# Reshaping a helical minibinder against a bacterial heavy metal transporter

The target is a bacterial heavy metal transporter, or possibly one domain of it.

Target sequence: MEKKTYSVPAISCGHCVRAIVNELEDLPGVGQITGDADGKTVTVSFEAPATPDLIQSKLAEIGYPAAALS

Starting binder: SERRRREEEFKRRLRRAVRREAFRMIMEFARERGLDVDEEKVRDLARAAAVEAVGEFVRREGYNEAIGEREAIRIAAEKVREYRPEIYRMAR

Computed backbone of the complex, before any changes:
């Protein structure tokens, strides 16, 4: 299981985080997701077939474009 | 695949339409209550409402174009009602 944190500037409140969590949970290979509305971040645990590119692509698709934090 | 592209396009179109309607609903609610709200924050809530409503619609009904916009907007109205505490909190 791999873990990455994404910066998601469009997050503004807990409802944004809930929307993101619901959409990412549907991706195969995604496990735990933790959102921080104040920090505007989402941390995702995942394994194959999920990839960082797939996660970023889904976030962009739903209007919450993200950059992975190194 | 062409089917997956069509499904993604359907969701994008639906989210755009639902977002516009959710924004209108939130602004109307605020106006009716005399709440002074930040439109950028309302736009953010409308985006969240559209993502949640379209996601819920697709989980329940699949990619049913015949009822999609109307039903997704109905779900968005439910989300906007759930967001009312946040609308009051954002008001000046």
């Amino acid at each position: 299981m791999e873990k990455k944190t994404y910066s998601v500037p469009a997050i503004s409140c807990g409802h944004c985080v809930r929307a993101i969590v619901n959409e990412l949970e549907d991706l195969p290979g995604v496990g735990q997701i933790t959102g921080d509305a104040d920090g505007k971040t989402v941390t995702v645990s995942f394994e194959a077939p999920a990839t960082p590119d797939l996660i970023q692509s889904k976030l962009a698709e739903i209007g919450y474009p993200a950059a992975a934090l190194s | 695949s062409e089917r997956r592209r069509r499904e993604e396009e359907f969701k994008r179109r639906l989210r755009r339409a639902v977002r516009r309607e959710a924004f209108r609903m939130i602004m109307e609610f605020a106006r009716e209550r005399g709440l002074d709200v930040d439109e950028e924050k309302v736009r953010d809530l409308a985006r969240a409402a559209a993502v949640e409503a379209v996601g819920e619609f697709v989980r329940r009904e699949g990619y049913n174009e015949a009822i999609g916009e109307r039903e997704a907007i109905r779900i968005a109205a439910e989300k906007v009602r759930e967001y009312r505490p946040e609308i009051y909190r954002m008001a000046r």

The binder has 92 residues and meets the target with three helices. Helix 2 lies across the site, with Ala48 and Val51 at its middle. Helix 1 brings charged side chains toward target Lys58 and Glu61, while helix 3 reaches target His15 and Arg18. All structures here are predicted, and every binding outcome is computed from them, not measured.

Each trial alters the binder's parent sequence, meaning the best design so far.

## Trial 1: Glu78Arg + Tyr83Trp

In helix 3, Glu78 has no regular partner and Tyr83 rests on target His15. Changing both is expected to reduce affinity sharply, so the parent sequence stays. The variant cannot be placed reliably on the target, and neither change can be singled out.

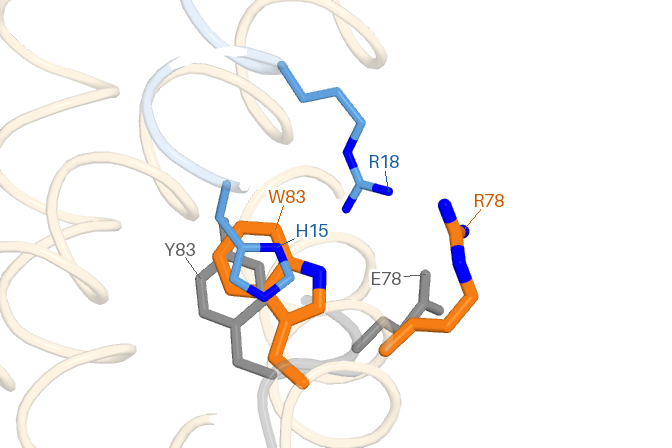
Tyr83Trp and Glu78Arg near target His15 and Arg18, with old side chains gray, new ones orange and target residues blue. Throughout, dashed lines are the polar contacts of just the one model drawn; the text goes by what most predictions agree on, which may be fewer bonds.

## Trial 2: Arg15His + Ala48Leu + Glu52Tyr

Arg15, in helix 1, pairs with target Glu61. In helix 2, Ala48 sits against target His15 and Cys16, and Glu52 lies on target Arg18 and Ala19, forming a salt bridge with the arginine. A large drop in affinity is expected, and the changes are discarded. No dependable complex emerges; leucine may be too bulky for alanine's place.

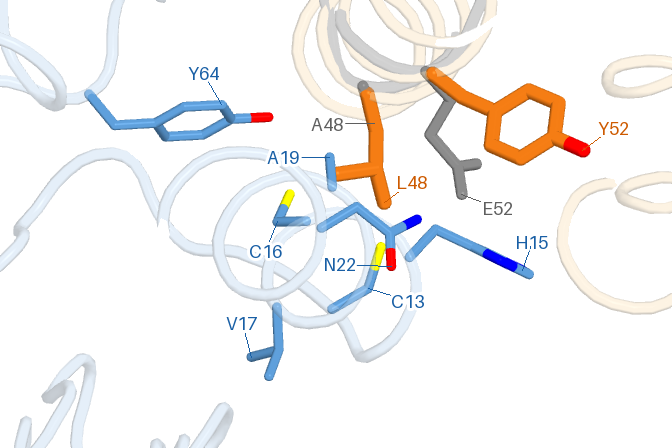
Ala48Leu and Glu52Tyr near target His15, Cys16, Ala19 and Asn22, overlaid on the earlier pose.

## Trial 3: Val51Gln + Arg59Lys + Tyr83Gln

Val51 nestles among target Ala19, Glu23 and Ile62, Arg59 bridges to target Glu23 and Asp26, and Tyr83 covers target His15. This set is expected to reduce affinity greatly and is dropped. Its placement is uncertain, perhaps because polar glutamines replace two packing side chains.

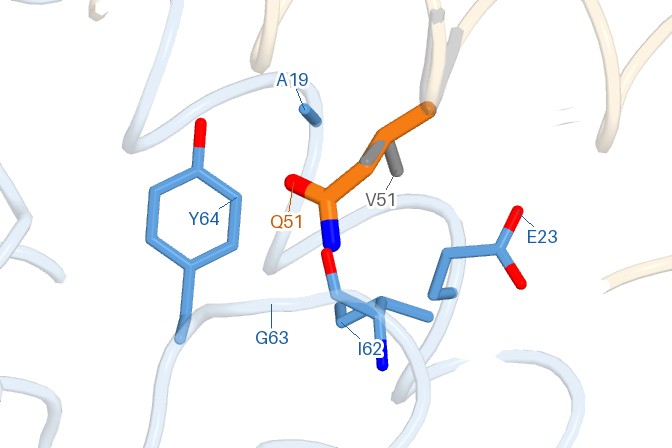
Val51Gln among target Ala19, Glu23 and Ile62, overlaid on the earlier pose.

## Trial 4: Glu8Gln + Arg15Pro + Glu82Ile

Glu8 lies near the like charge of target Glu61, which Arg15 engages, and Glu82 pairs with target Arg18. Expected affinity falls steeply, leaving the parent sequence in place. The model finds no convincing arrangement. Two salt bridges are forfeited, and proline probably disturbs helix 1.

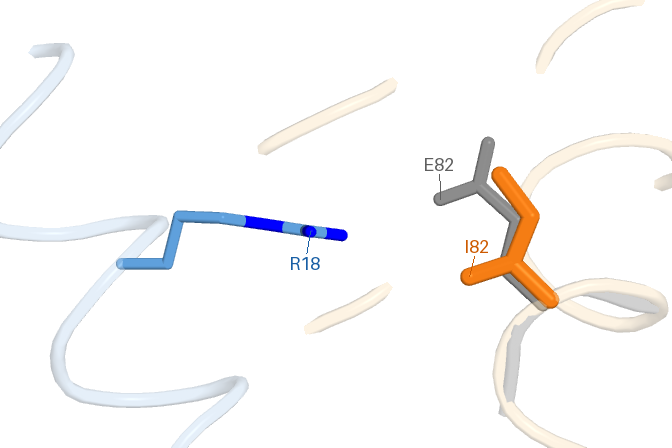
Glu82Ile beside target Arg18, overlaid on the earlier pose.

## Trial 5: Arg15Tyr + Glu52Val

The binder's Arg15 and Glu52 form salt bridges with target Glu61 and Arg18, respectively. Replacing them is expected to reduce affinity markedly, and neither change is kept. The docking is unreliable, possibly because charge pairs on two helices disappear together.

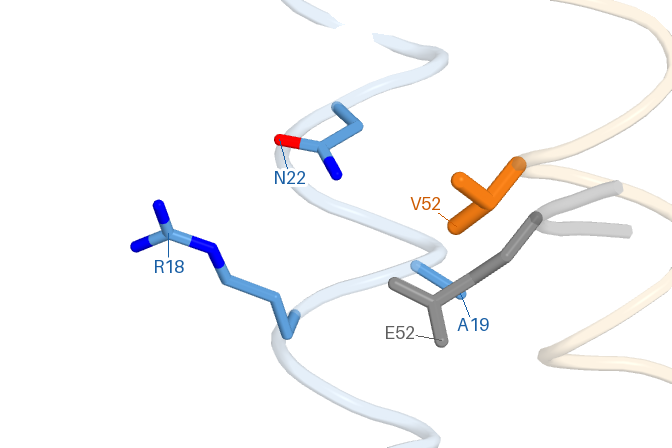
Glu52Val near target Arg18, Ala19 and Asn22.

## Trial 6: Arg15Tyr + Glu86Asp

Here the arginine that pairs with target Glu61 changes along with Glu86, which leans on target His15 from helix 3. The pair is rejected, with a large expected loss of affinity. Again there is no trustworthy complex. Removal of Arg15 recurs in these losses, making it a suspect.

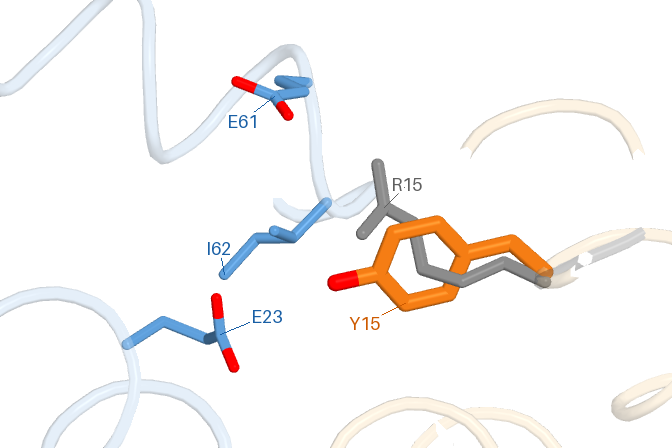
Arg15Tyr near target Glu23, Glu61 and Ile62, overlaid on the earlier pose.

## Trial 7: Glu8Arg + Glu82Gln + Tyr83Ser

Glu8 neighbors target Glu61, Glu82 bridges to target Arg18, and Tyr83 contacts target His15. The combination is expected to reduce affinity severely and is set aside. The binder has no well-defined position. Any benefit from reversing the charge at 8 may be outweighed by stripping helix 3 of a ring and a salt bridge.

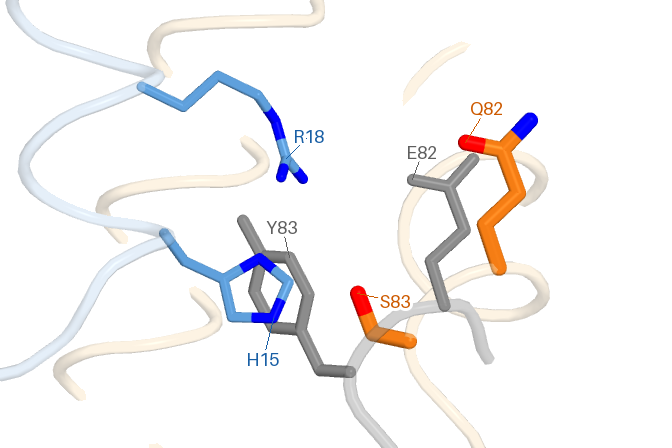
Tyr83Ser and Glu82Gln beside target His15 and Arg18.

## Trial 8: Glu52Gln + Glu82Tyr + Glu86Asp

Glu52 and Glu82 both pair with target Arg18, while Glu86 touches target His15. These changes are expected to reduce affinity, and the parent sequence stands.

Gln52 still lies on target Arg18 and Ala19. Tyr82 and Leu45 now pack against target His15, and Asp86 hydrogen-bonds to it. These gains apparently cannot repay the loss of both salt bridges and of Ala48's contact with target Cys16.

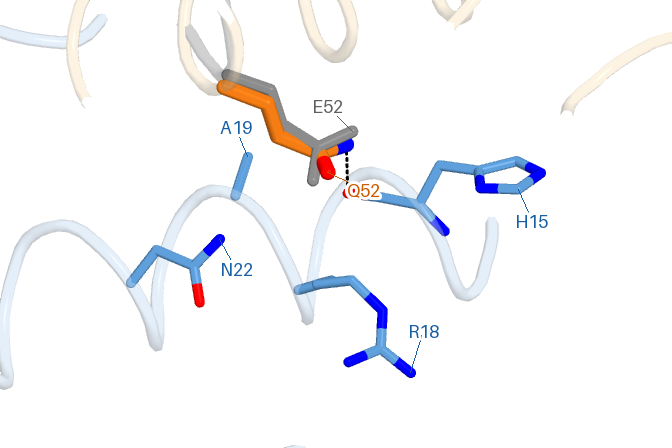
Glu52Gln with target His15, Arg18, Ala19 and Asn22.

## Trial 9: Leu45Tyr + Glu82Tyr

Leu45, in helix 2, only grazes target Cys13 and His15, and Glu82 pairs with target Arg18. Much lower affinity is expected, so both tyrosines are dropped. The complex is too uncertain to read, though two added rings could crowd target His15.

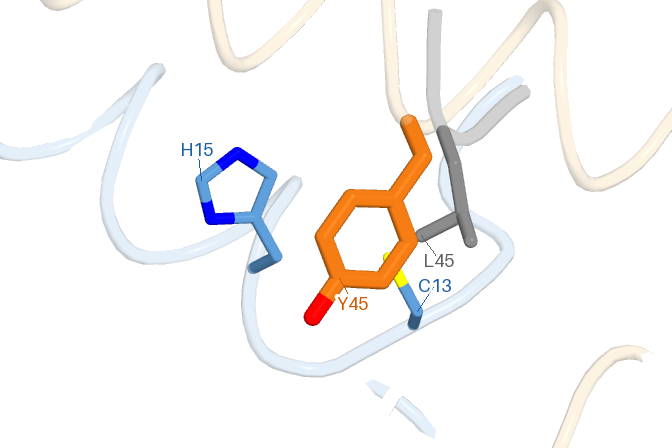
Leu45Tyr near target Cys13 and His15.

## Trial 10: Leu45Phe + Ala48Lys + Arg59Lys

Leu45 brushes target Cys13 and His15, Ala48 fits against target His15 and Cys16, and Arg59 reaches target Glu23 and Asp26. The trio is expected to reduce affinity substantially and is not retained. No reliable placement results. A long, charged lysine at 48 plausibly keeps helix 2 from seating.

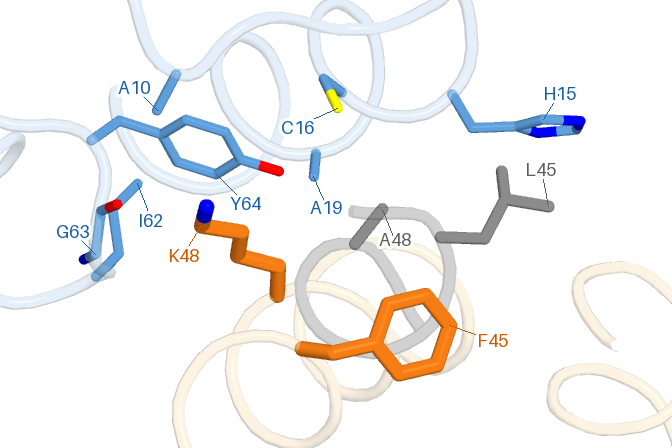
Ala48Lys and Leu45Phe near target His15, Cys16, Ala19 and Tyr64.

## Trial 11: Ala48Met + Glu52Ala + Glu86Met

Ala48 and Glu86 both touch target His15, and Glu52 spans target Arg18 and Ala19. Expected affinity drops heavily, and the parent sequence remains. The pose is again doubtful. Methionine is flexible and uncharged, so this result hints that size itself matters at 48.

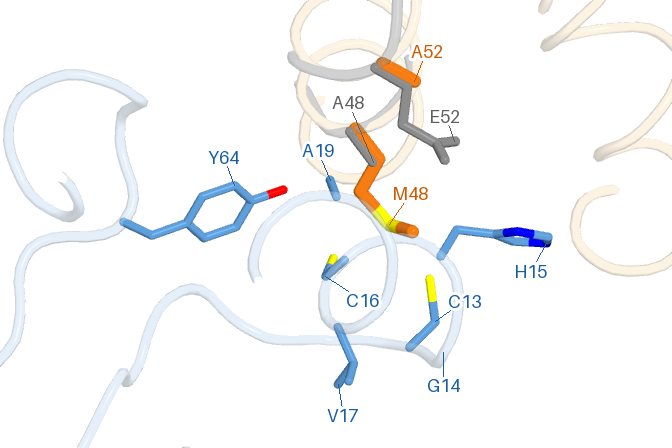
Ala48Met and Glu52Ala near target His15, Cys16, Ala19 and Tyr64, overlaid on the earlier pose.

## Trial 12: Asp44Ser + Arg47Gly + Tyr83Trp

In helix 2, Asp44 hydrogen-bonds to target Ser12, and Arg47 lies over target Gly63 and Tyr64. Tyr83 rests on target His15. Together the changes are expected to enhance affinity, and this becomes the parent sequence.

Ser44 keeps the bond to target Ser12, adds one to the backbone of target Ala10, and bonds through its own backbone to target Tyr64, which Gly47 only skims. Trp83 and Leu45 pack on target His15, and Glu86 on target Cys13. The salt bridges from Arg59 to target Asp26 and from Glu82 to target Arg18 lapse. Smaller side chains may let helix 2 settle against the target's loops. Trp83 also appeared in trial 1, so its company evidently matters.

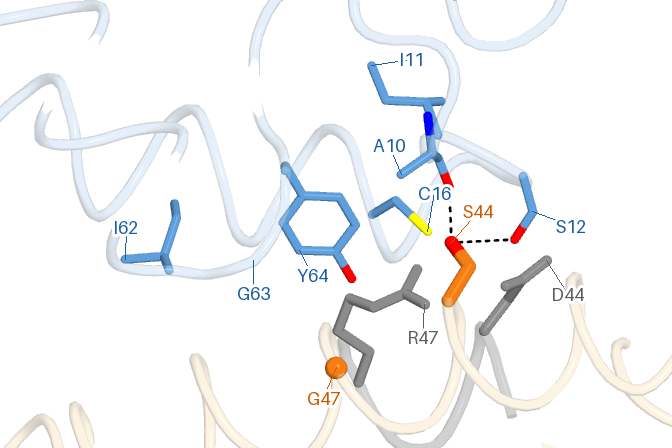
Asp44Ser and Arg47Gly beside target Ala10, Ser12, Gly63 and Tyr64.

## Trial 13: Lys41Ala + Glu52Leu

Lys41, in helix 2, scarcely reaches target Ser12, while Glu52 pairs with target Arg18 and touches target Ala19. This pair is expected to enhance affinity and is carried forward.

Ala41 remains marginal, but Leu52 packs across target Arg18, Ala19 and Asn22. Lys11 also no longer sits near the like charge of target Lys58. Leucine's nonpolar surface seems to cover this patch well enough to replace a salt bridge, though its effect is not isolated.

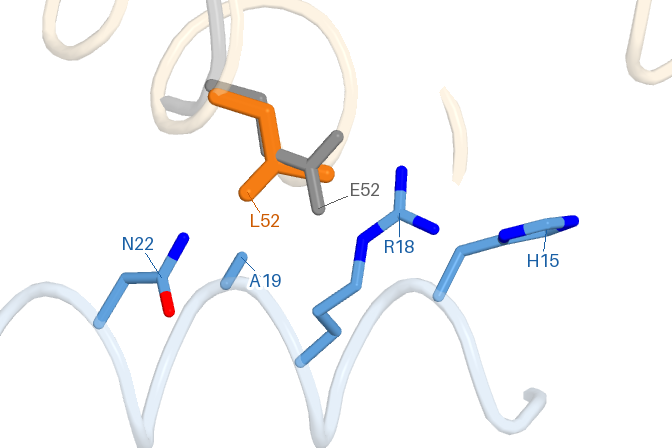
Glu52Leu with target His15, Arg18, Ala19 and Asn22.

## Trial 14: Arg19Glu + Ala48Lys + Glu86Trp

Arg19, in helix 1, lightly touches target Ile62, and Glu86 contacts target Cys13. Ala48 packs on target His15 and Cys16, its backbone bonded to target Tyr64. A major loss of affinity is expected, and the set is discarded. No credible complex forms in the model, consistent with crowding at 48.

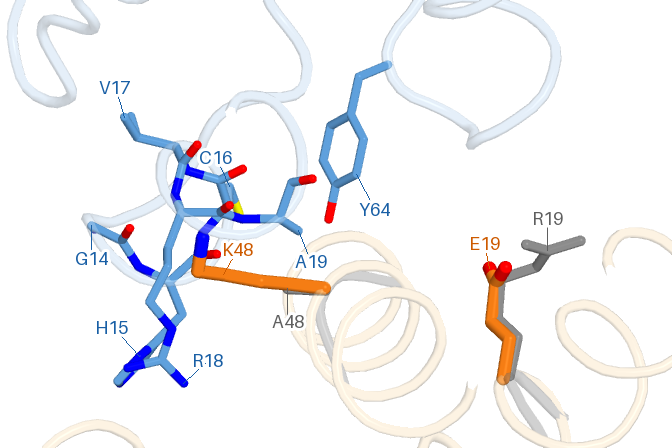
Ala48Lys and Arg19Glu, with target His15, Cys16, Ala19 and Tyr64, overlaid on the earlier pose.

## Trial 15: Ser44Arg + Ala48Ser + Glu86Asp

Ser44 bonds to target Ala10, Ser12 and Tyr64, Ala48 meets target His15, Cys16 and Tyr64, and Glu86 touches target Cys13. The changes are expected to reduce affinity strongly, and none survives.

Arg44 packs on target Ala10 and keeps only the backbone bond to target Tyr64. Ser48 bonds to that tyrosine but leaves target Cys16, while Asp86 trades target Cys13 for a bond to His15. Losing serine's two loop bonds and the close fit at 48 probably outweighs the new bonds.

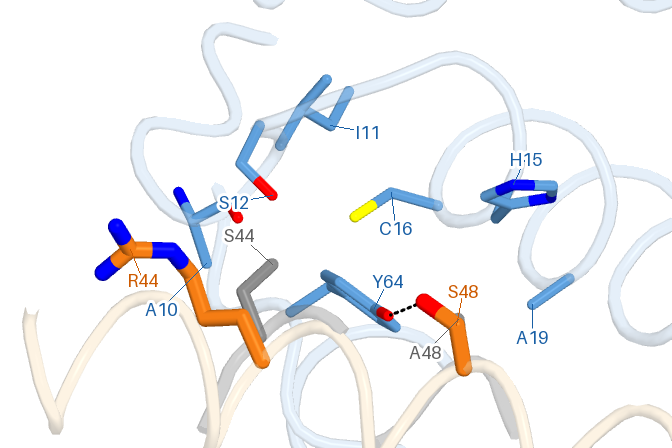
Ala48Ser and Ser44Arg with target Ala10, Ser12, His15, Cys16 and Tyr64.

## Trial 16: Ser44Leu + Val51Ala + Trp83Val

Ser44 bonds to the target's loops, Val51 contacts target Ala19, Glu23 and Ile62, and Trp83 both packs on and hydrogen-bonds to target His15. Far lower affinity is expected, so the parent sequence holds. The placement is unreliable, plausibly because a hydroxyl and much packing surface go at once.

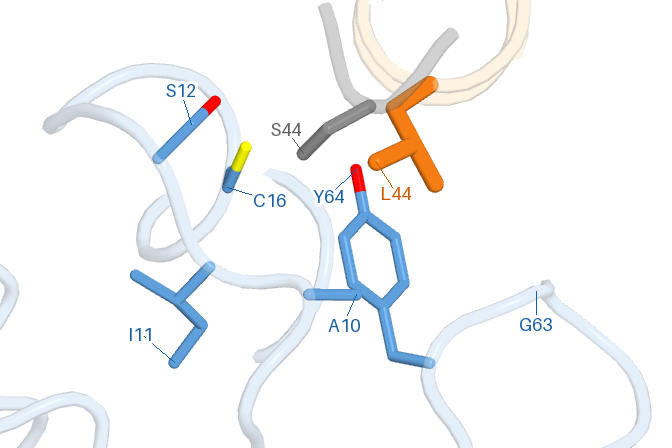
Ser44Leu near target Ala10, Ser12 and Tyr64.

## Trial 17: Arg15Tyr + Lys79Asp

Arg15 now bridges target Glu23 and Glu61, close to target Lys58. Lys79, in helix 3, sits near the like charge of target Arg18. The pair is expected to reduce affinity and is left behind.

Tyr15 hydrogen-bonds to target Glu23 and packs on Ile62, Lys11 gains a salt bridge to that same glutamate, and Asp79 finds no lasting partner. Arginine's double salt bridge appears to be worth more than these gains and the relieved repulsion.

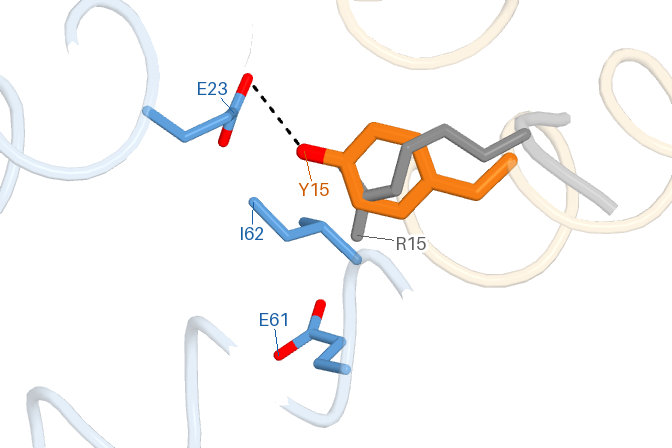
Arg15Tyr with target Glu23, Glu61 and Ile62.

## Trial 18: Lys11Arg + Leu52His

Lys11 just reaches target Glu23, and Leu52 covers target Arg18, Ala19 and Asn22. Expected affinity declines sharply, and the parent sequence is kept.

His52 bonds to the backbone of target His15 and Ala19 and still packs on Arg18 and Ala19, but leaves Asn22. Arg11 sits near target Lys58. Meanwhile Glu8 loses a salt bridge to that lysine, and Arg12 loses its packing and salt bridge with target Glu61. Disturbed charge pairing along helix 1 may explain much of the decline.

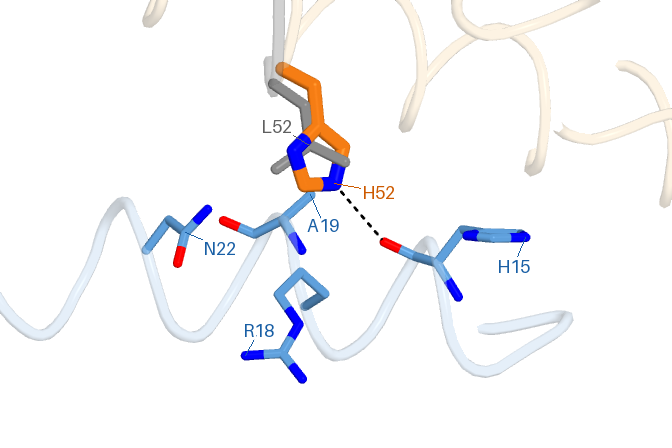
Leu52His with target His15, Arg18, Ala19 and Asn22.

## Trial 19: Phe10Leu + Ala17Val + Gly55Leu

Phe10 and Ala17 in helix 1, and Gly55 in helix 2, make no persistent contact with the target. Changing all three is expected to enhance affinity, and they are adopted.

Leu10 and Val17 remain off the interface, while Leu55 packs on target Asn22 and Glu23. Lys11 gains a salt bridge to target Glu23, Arg15 packs on target Ile62, and Arg59 hydrogen-bonds to target Asn22. Leucine likely fills vacant space and steadies the helix better than glycine, though the other two changes may help through the fold.

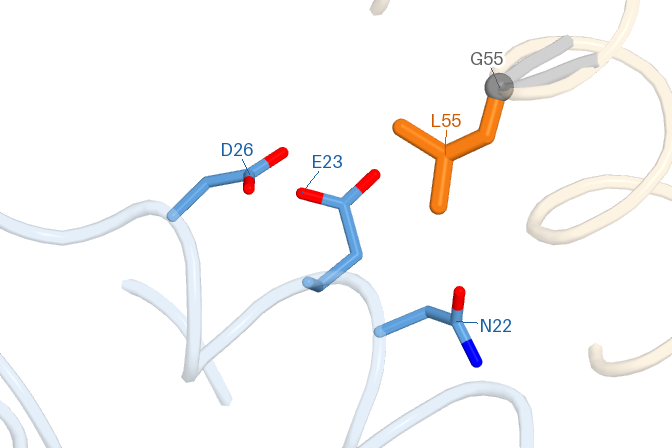
Gly55Leu beside target Asn22, Glu23 and Asp26.

## The resulting design

The best design combines the changes from trials 12, 13 and 19. Its interface is confidently modelled, and its expected affinity is far above the starting design's.

Final sequence: SERRRREEELKRRLRRVVRREAFRMIMEFARERGLDVDEEAVRSLAGAAAVLAVLEFVRREGYNEAIGEREAIRIAAEKVREWRPEIYRMAR

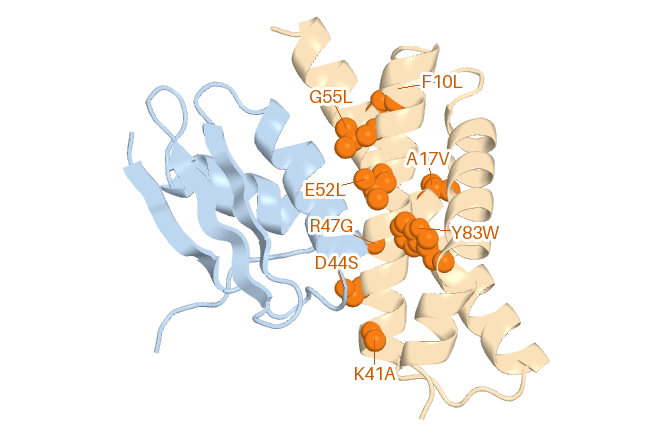
The whole final complex, with the target pale blue, the binder pale orange and side chains that differ from the start as orange spheres.

## What this target wants

Every trial combines changes, so preferences at single positions are inferences. The predictions favor a helix 2 that is small where it passes the target's loops: serine at 44 bonding to target Ala10 and Ser12, glycine at 47, and alanine at 48 against target His15 and Cys16. Farther along they favor aliphatic side chains, with Val51, Leu52 and Leu55 covering target Arg18, Ala19, Asn22, Glu23 and Ile62.

Around this center, the models favor complementary charges. Lys11, Arg12 and Arg15 serve the acidic patch of target Glu23 and Glu61, Glu8 pairs with target Lys58, and Arg59 reaches target Asp26. Target His15 suits an aromatic residue at 83, supported by Leu45 and Glu86.

The predictions argue against bulk at 44 or 48, polar replacements in the aliphatic stretch, losing the ring at 83, and giving up Arg15. Added hydrogen bonds do not appear to compensate when close packing and salt bridges are lost with them.